# Designing a minibinder for a Nickievirus DUF2284 domain-containing protein

Target sequence: MIDANLRTLKVHEEHGYTMKNGMCSRCGYNELCRSQSDEVSACKAYEPVLAFQSLAGCELSFNTVRLGSAWSKRVKPGSTVALVNKAGEKLASAIVEAVRVGPRIEMIAEHAAANHLMVARKAQQPNAELTRVLRNLYGPNYLARAETMTVIYLRINE

Starting binder: NEDYEPLAEAIADFIENSMDLVKKTKDKKLAKEFLEEAKSFYENGTEENLSSHMMKLRELFDRLVEVEEQ

All structures and binding outcomes here are computed predictions, not experimental measurements.

## 1. What comes of changing the binder's lysine 23 to arginine and phenylalanine 61 to isoleucine?

Result: The mutant ranks far worse than the start and cannot be placed reliably. Lys23 only grazes the target, while Phe61, in the third helix, packs against the target's Asn141, Tyr142 and Arg145. Isoleucine may cover that surface less well than a flat ring.

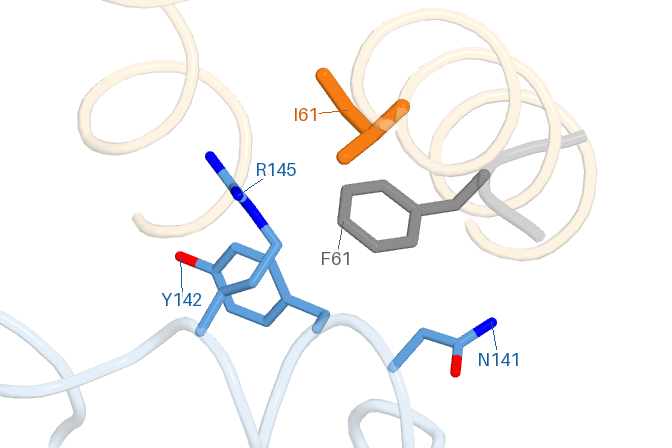
Phenylalanine 61 to isoleucine near the target's Asn141, Tyr142 and Arg145, with the old side chain gray, the new one orange and target residues blue. Only one of the repeated predictions is pictured each time, with dashes for its possible hydrogen bonds; only those that persist from model to model count as bonds in the text.

## 2. How about glutamate 9 to asparagine and lysine 23 to alanine?

Result: The predicted effect is strongly negative, with no dependable pose. In the binder's first helix, Glu9 forms a salt bridge with the target's Arg66 and hydrogen-bonds to Trp71 and the Ala51 backbone. Removing this acid without supplying another may be the problem.

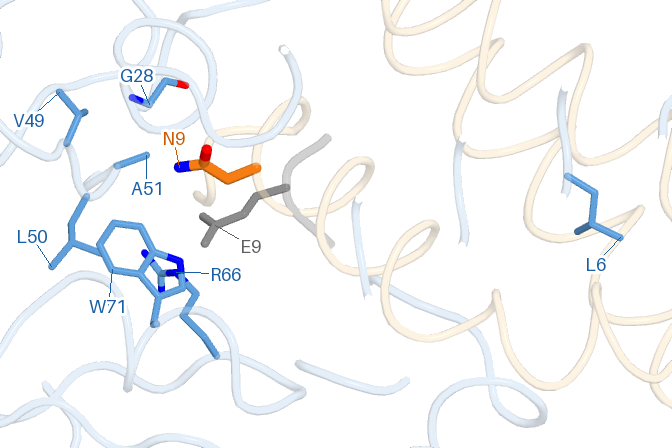
Glutamate 9 to asparagine near the target's Ala51, Arg66 and Trp71.

## 3. What about asparagine 1 to glycine, glutamate 9 to lysine, aspartate 13 to glutamate and phenylalanine 61 to methionine?

Result: The set is predicted to be highly deleterious, and its placement is uncertain. Lysine brings positive charge toward the target's Arg66, and methionine gives up the binder's Phe61 ring. Either could matter more than the changes at positions 1 and 13, which make little contact.

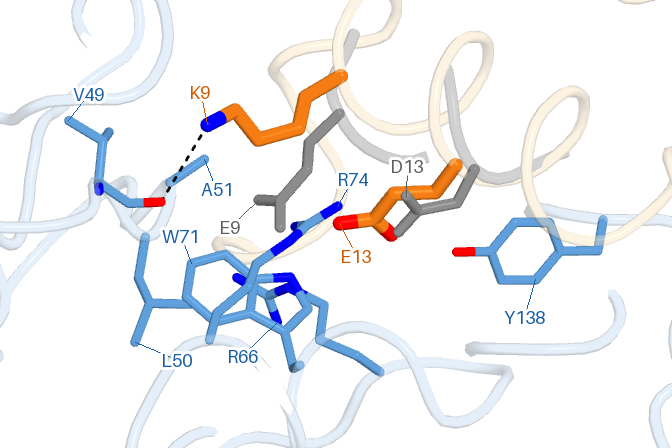
Glutamate 9 to lysine and aspartate 13 to glutamate near the target's Arg66, Trp71 and Arg74.

## 4. How does the binder fare with phenylalanine 14 to leucine, methionine 19 to glutamine, leucine 50 to lysine and arginine 58 to phenylalanine?

Result: It ranks much worse, with no clear docking. The binder's Phe14 lies against the target's Tyr138 and Tyr142, and its Arg58 hydrogen-bonds to the backbone of target Asn136 and Tyr138. Leucine offers less surface, and a phenylalanine side chain cannot make those bonds.

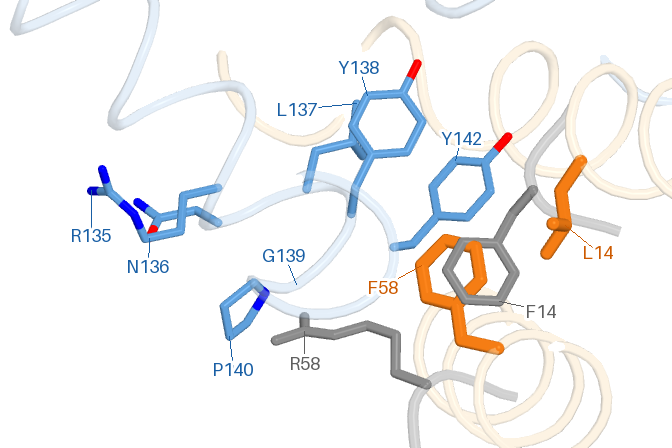
Arginine 58 to phenylalanine and phenylalanine 14 to leucine near the target's Asn136, Tyr138 and Tyr142.

## 5. What follows from leucine 7 to methionine, glutamate 43 to isoleucine, aspartate 62 to histidine and valine 65 to glutamine?

Result: The predicted effect is large and negative, leaving the pose unresolved. The binder's Leu7 and Val65 pack against the target's Leu137 and Arg145 respectively, and its Asp62 hydrogen-bonds to Asn141. With all these altered, no single cause stands out.

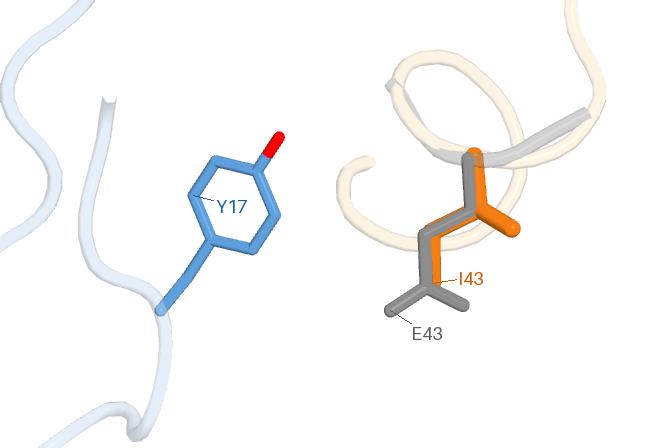
Glutamate 43 to isoleucine near the target's Tyr17, overlaid on the earlier pose.

## 6. How about aspartate 3 to glycine, glutamate 9 to leucine and leucine 35 to alanine?

Result: This mutant ranks far worse and lacks a trustworthy pose. The target's Arg66 loses its acidic partner with no replacement, a plausible cause. Alanine also shortens the second-helix side chain that rests on the target's His15.

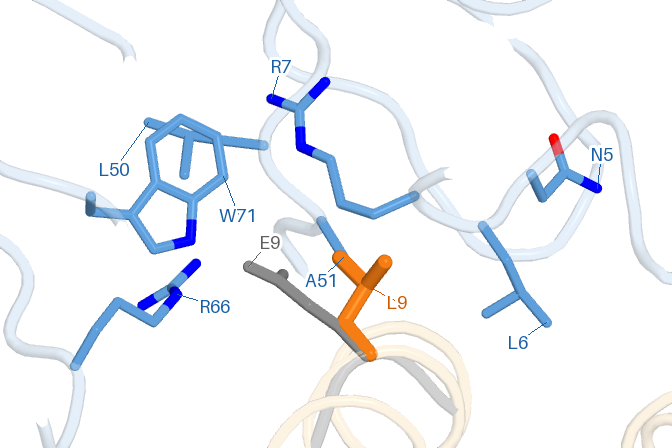
Glutamate 9 to leucine near the target's Ala51, Arg66 and Trp71, overlaid on the earlier pose.

## 7. What comes of glutamate 47 to lysine, phenylalanine 61 to tyrosine and glutamate 68 to lysine?

Result: These are predicted to be strongly deleterious. In a shifted pose, the binder's Tyr61 hydrogen-bonds to the target's Arg145, but Lys68 replaces a salt bridge to that arginine with a like charge. The binder's Lys47 similarly approaches the target's Lys86, so repulsion probably contributes.

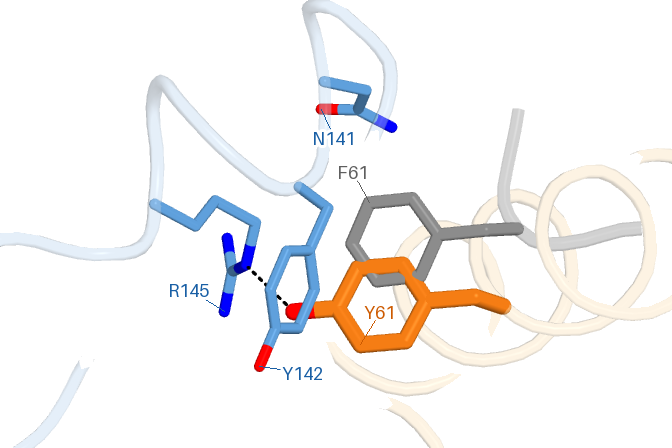
Phenylalanine 61 to tyrosine beside the target's Asn141, Tyr142 and Arg145.

## 8. What about aspartate 13 to glutamate, tyrosine 42 to tryptophan and arginine 58 to glutamate?

Result: The mutant ranks much worse, with no reliable placement. Glutamate cannot donate the hydrogen bonds that the binder's Arg58 makes to the target backbone, which may explain it. Tryptophan also adds bulk where the binder's Tyr42 meets the target's Leu9.

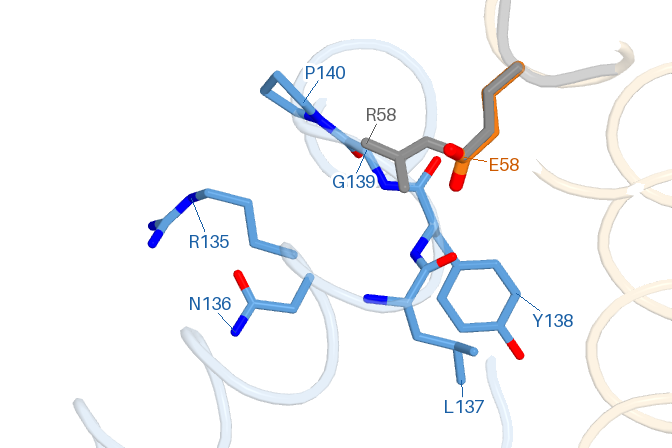
Arginine 58 to glutamate near the target's Asn136 and Tyr138, overlaid on the earlier pose.

## 9. How does the binder fare with aspartate 3 to threonine, proline 6 to leucine and lysine 23 to tyrosine?

Result: The predicted effect is sharply negative, and the docking is uncertain. The original residues only brush the target, so the contacts do not explain this.

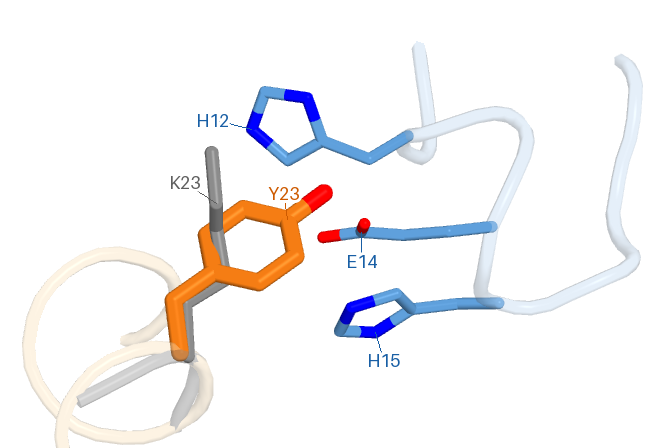
Lysine 23 to tyrosine near the target's His12, Glu14 and His15, overlaid on the earlier pose.

## 10. What follows from phenylalanine 41 to methionine and valine 65 to threonine?

Result: The pair ranks far worse, without a credible pose. Threonine adds polarity where the binder's Val65 packs against the target's Arg145. Phe41 scarcely reaches the target but might support the binder's fold; the cause remains open.

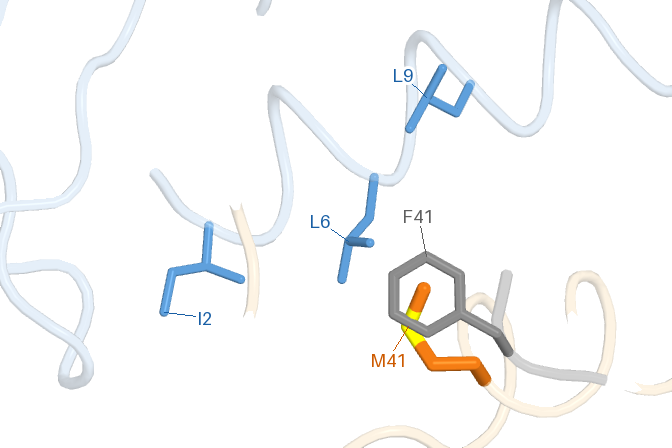
Phenylalanine 41 to methionine near the target's Ile2, Leu6 and Leu9.

## 11. How about proline 6 to glutamine, lysine 23 to arginine and glutamate 47 to glutamine?

Result: They are predicted to be very deleterious. The binder's Gln6 reaches the target's Leu117, and Gln47 stays against Lys86, though without a complementary charge. The pose moves and the binder's Phe61 leaves the target's Asn141, but no contact clearly accounts for so large a drop.

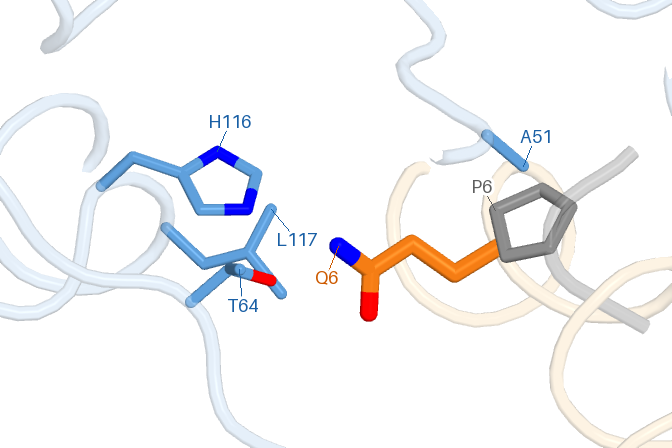
Proline 6 to glutamine near the target's Ala51 and Leu117.

## 12. What about glutamate 2 to tryptophan, phenylalanine 41 to isoleucine and methionine 54 to valine?

Result: This mutant ranks much worse and cannot be docked with confidence. Of these binder residues, only Met54 makes firm contact, against the target's Tyr138. Valine may be too short to reach it.

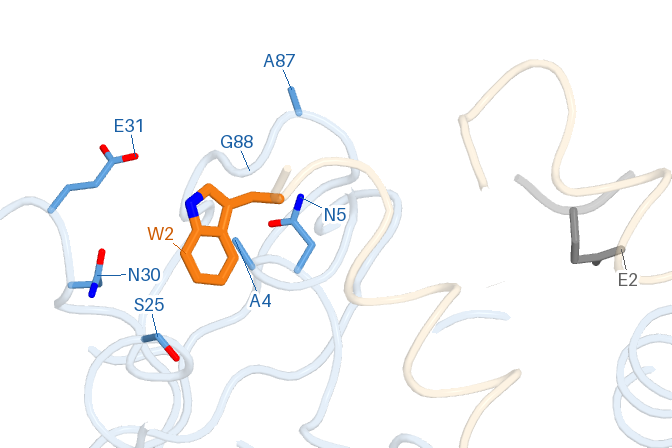
Glutamate 2 to tryptophan near the target's Asn5, Glu31 and Ala87, overlaid on the earlier pose.

## 13. What comes of leucine 7 to alanine, asparagine 17 to leucine, leucine 50 to histidine and arginine 58 to tyrosine?

Result: The predicted effect is heavily negative, with the pose in doubt. Leucine cannot keep the hydrogen bond from the binder's Asn17 to the target's Tyr142, and tyrosine poorly mimics the backbone-binding tip of Arg58. Both losses could contribute.

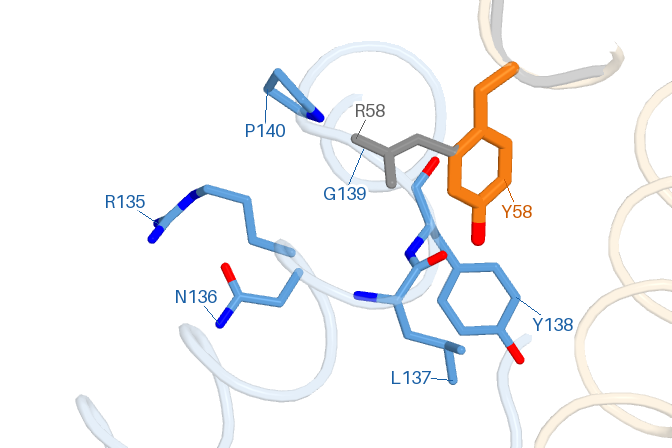
Arginine 58 to tyrosine near the target's Asn136 and Tyr138, overlaid on the earlier pose.

## 14. How does the binder fare with glutamate 2 to asparagine, glutamate 5 to lysine, glutamate 9 to lysine and lysine 23 to threonine?

Result: It ranks far worse, and no convincing pose emerges. The binder's N-terminal stretch becomes much more positive and loses its salt bridge to the target's Arg66, probably a poor match for this basic surface.

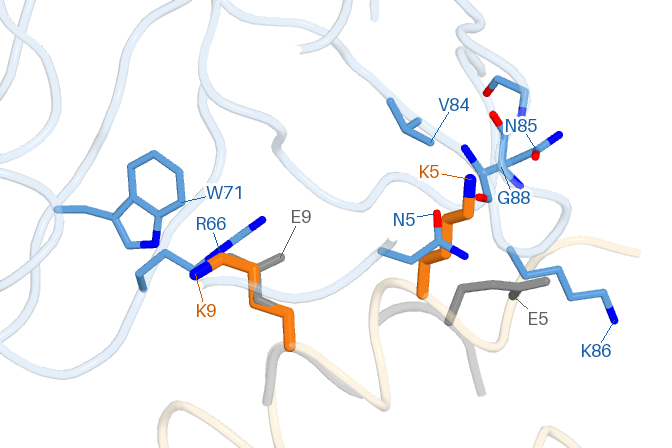
Glutamates 9 and 5 to lysine near the target's Arg66, Trp71 and Lys86, overlaid on the earlier pose.

## 15. What follows from leucine 7 to serine and leucine 35 to lysine?

Result: The mutant ranks better and becomes the best design so far. The binder's Ser7 gives up packing on the target's Leu137 and just brushes Ala51, while Lys35 leaves His15. As the pose shifts, the binder's Ala8 meets the target's Leu6 and Ala10 loses Leu137. These contacts do not explain the gain, though polar replacements may favor a different seating.

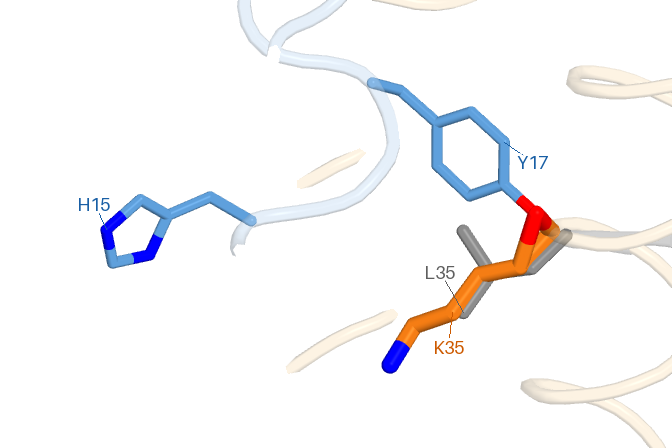
Leucine 35 to lysine near the target's His15 and Tyr17.

## 16. How about aspartate 3 to glutamate, glutamate 9 to leucine and alanine 10 to aspartate?

Result: The predicted effect is positive, and all three substitutions join the best design so far. The binder's Asp10 takes over the salt bridge to the target's Arg66 and the hydrogen bond to Trp71, while Leu9 packs against Trp71 and Arg74. This handover may be why leucine works here, unlike in mutant 6.

Binder position 3 switches its salt bridge from the target's Arg121 to Arg132. In the shifted pose, the binder's Tyr4 gains contacts with the target's Leu117 and the Val65 backbone.

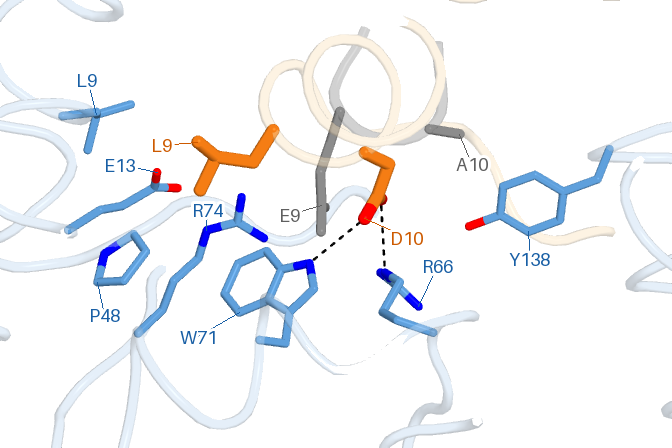
Glutamate 9 to leucine and alanine 10 to aspartate near the target's Arg66, Trp71 and Arg74.

## 17. What about glutamate 3 to tryptophan, tyrosine 4 to threonine and phenylalanine 14 to aspartate?

Result: The mutant ranks far worse than the best design so far. The binder's Trp3 forfeits the salt bridge to the target's Arg132. Thr4 hardly reaches the hydrophobic patch of target Leu117, Val133, Leu134 and Leu137 that tyrosine covers. The binder's Asp14 gains a hydrogen bond to target Tyr142, but the lost pairing and packing appear to outweigh it.

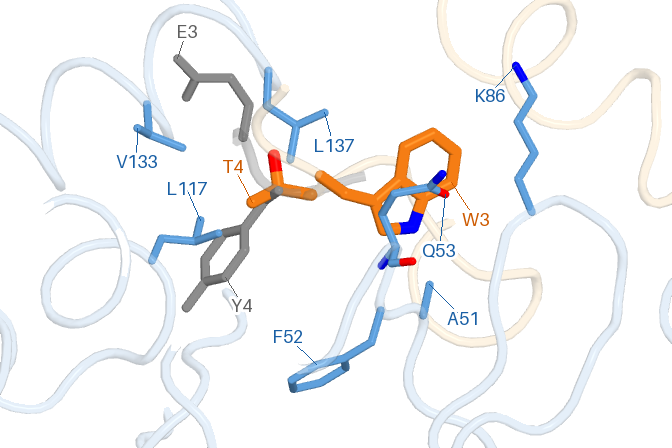
Tyrosine 4 to threonine and glutamate 3 to tryptophan near the target's Leu117, Val133 and Leu137.

## 18. What comes of glutamate 3 to serine, leucine 9 to arginine, phenylalanine 61 to tyrosine and valine 65 to alanine?

Result: The combination is predicted to be strongly deleterious. The binder's Arg9 sits near the target's Arg26 and Arg74, suggesting repulsion, and Ser3 drops the Arg132 salt bridge. In the binder's third helix, Tyr61 keeps the ring's contacts, while Ala65 no longer reaches the target's Arg145.

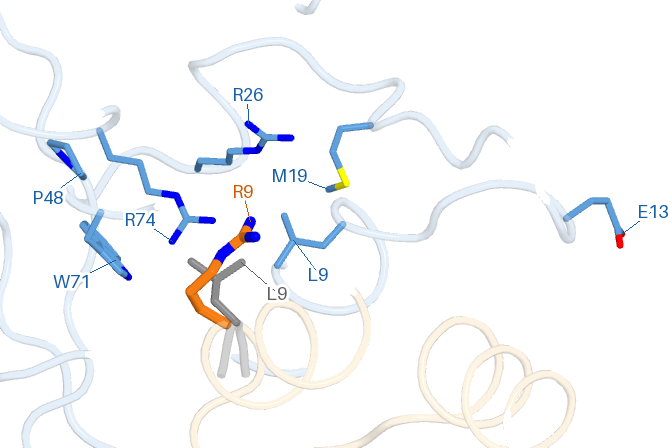
Leucine 9 to arginine near the target's Arg26, Trp71 and Arg74.

## 19. How does the binder fare with asparagine 1 to tryptophan, tyrosine 4 to methionine, threonine 46 to glutamine and glutamate 47 to isoleucine?

Result: It ranks better, and all four substitutions are kept. The binder's Met4 gives up tyrosine's hydrogen bonds but packs against the target's Arg66, Val133 and Leu137. Ile47 meets the target's Val84 and Gly88 as glutamate does, now with a nonpolar side chain. Trp1 and Gln46 make little or no contact. The pose shifts, bringing the binder's Met54 onto target Leu137; improved hydrophobic packing may explain the gain.

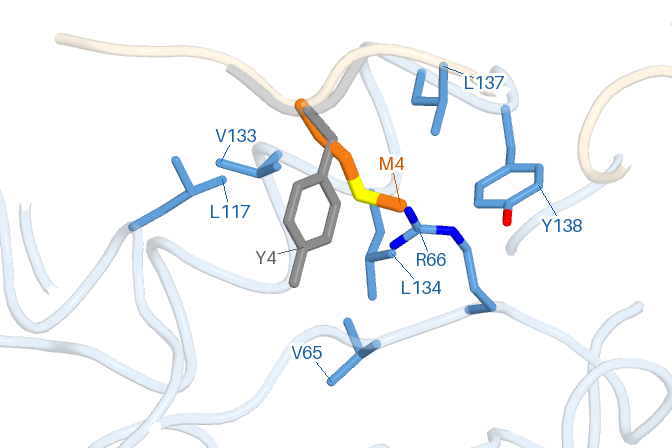
Tyrosine 4 to methionine near the target's Arg66, Val133 and Leu137.

## What does this target want from a binder?

The best design overall combines mutants 15, 16 and 19. It ranks far better than the start, with a confidently predicted interface.

Final binder: WEEMEPSALDIADFIENSMDLVKKTKDKKLAKEFKEEAKSFYENGQIENLSSHMMKLRELFDRLVEVEEQ

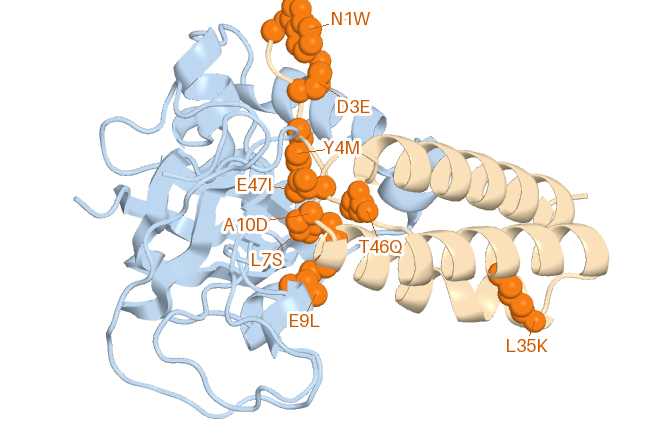
The final complex, target pale blue and binder pale orange, with side chains that differ from the start as orange spheres.

No substitution is tested alone, so these preferences are inferences. The predictions favor acids facing the target's arginines: binder Glu3 at Arg132, Asp10 at Arg66 and Asp13 at Arg74. Leucine at binder position 9 suits the target's Trp71 when a neighboring acid serves Arg66.

They also favor a sizable hydrophobic residue at binder position 4 against the target's Val133 and Leu137, and Ile47 against Val84. Around the target's Tyr138 and Tyr142, the binder keeps Phe14, Met54 and Phe61 for packing, with Val65 against Arg145. Its Asn17, Arg58 and Asp62 hydrogen-bond to the target's Tyr142, the Asn136–Leu137 backbone and Asn141, respectively.

The predictions disfavor positive charge at binder positions 9, 47 and 68, leaving the target's Arg66 without an acid, replacing the binder's Arg58, and shrinking its side chains at positions 4, 14, 54 and 61.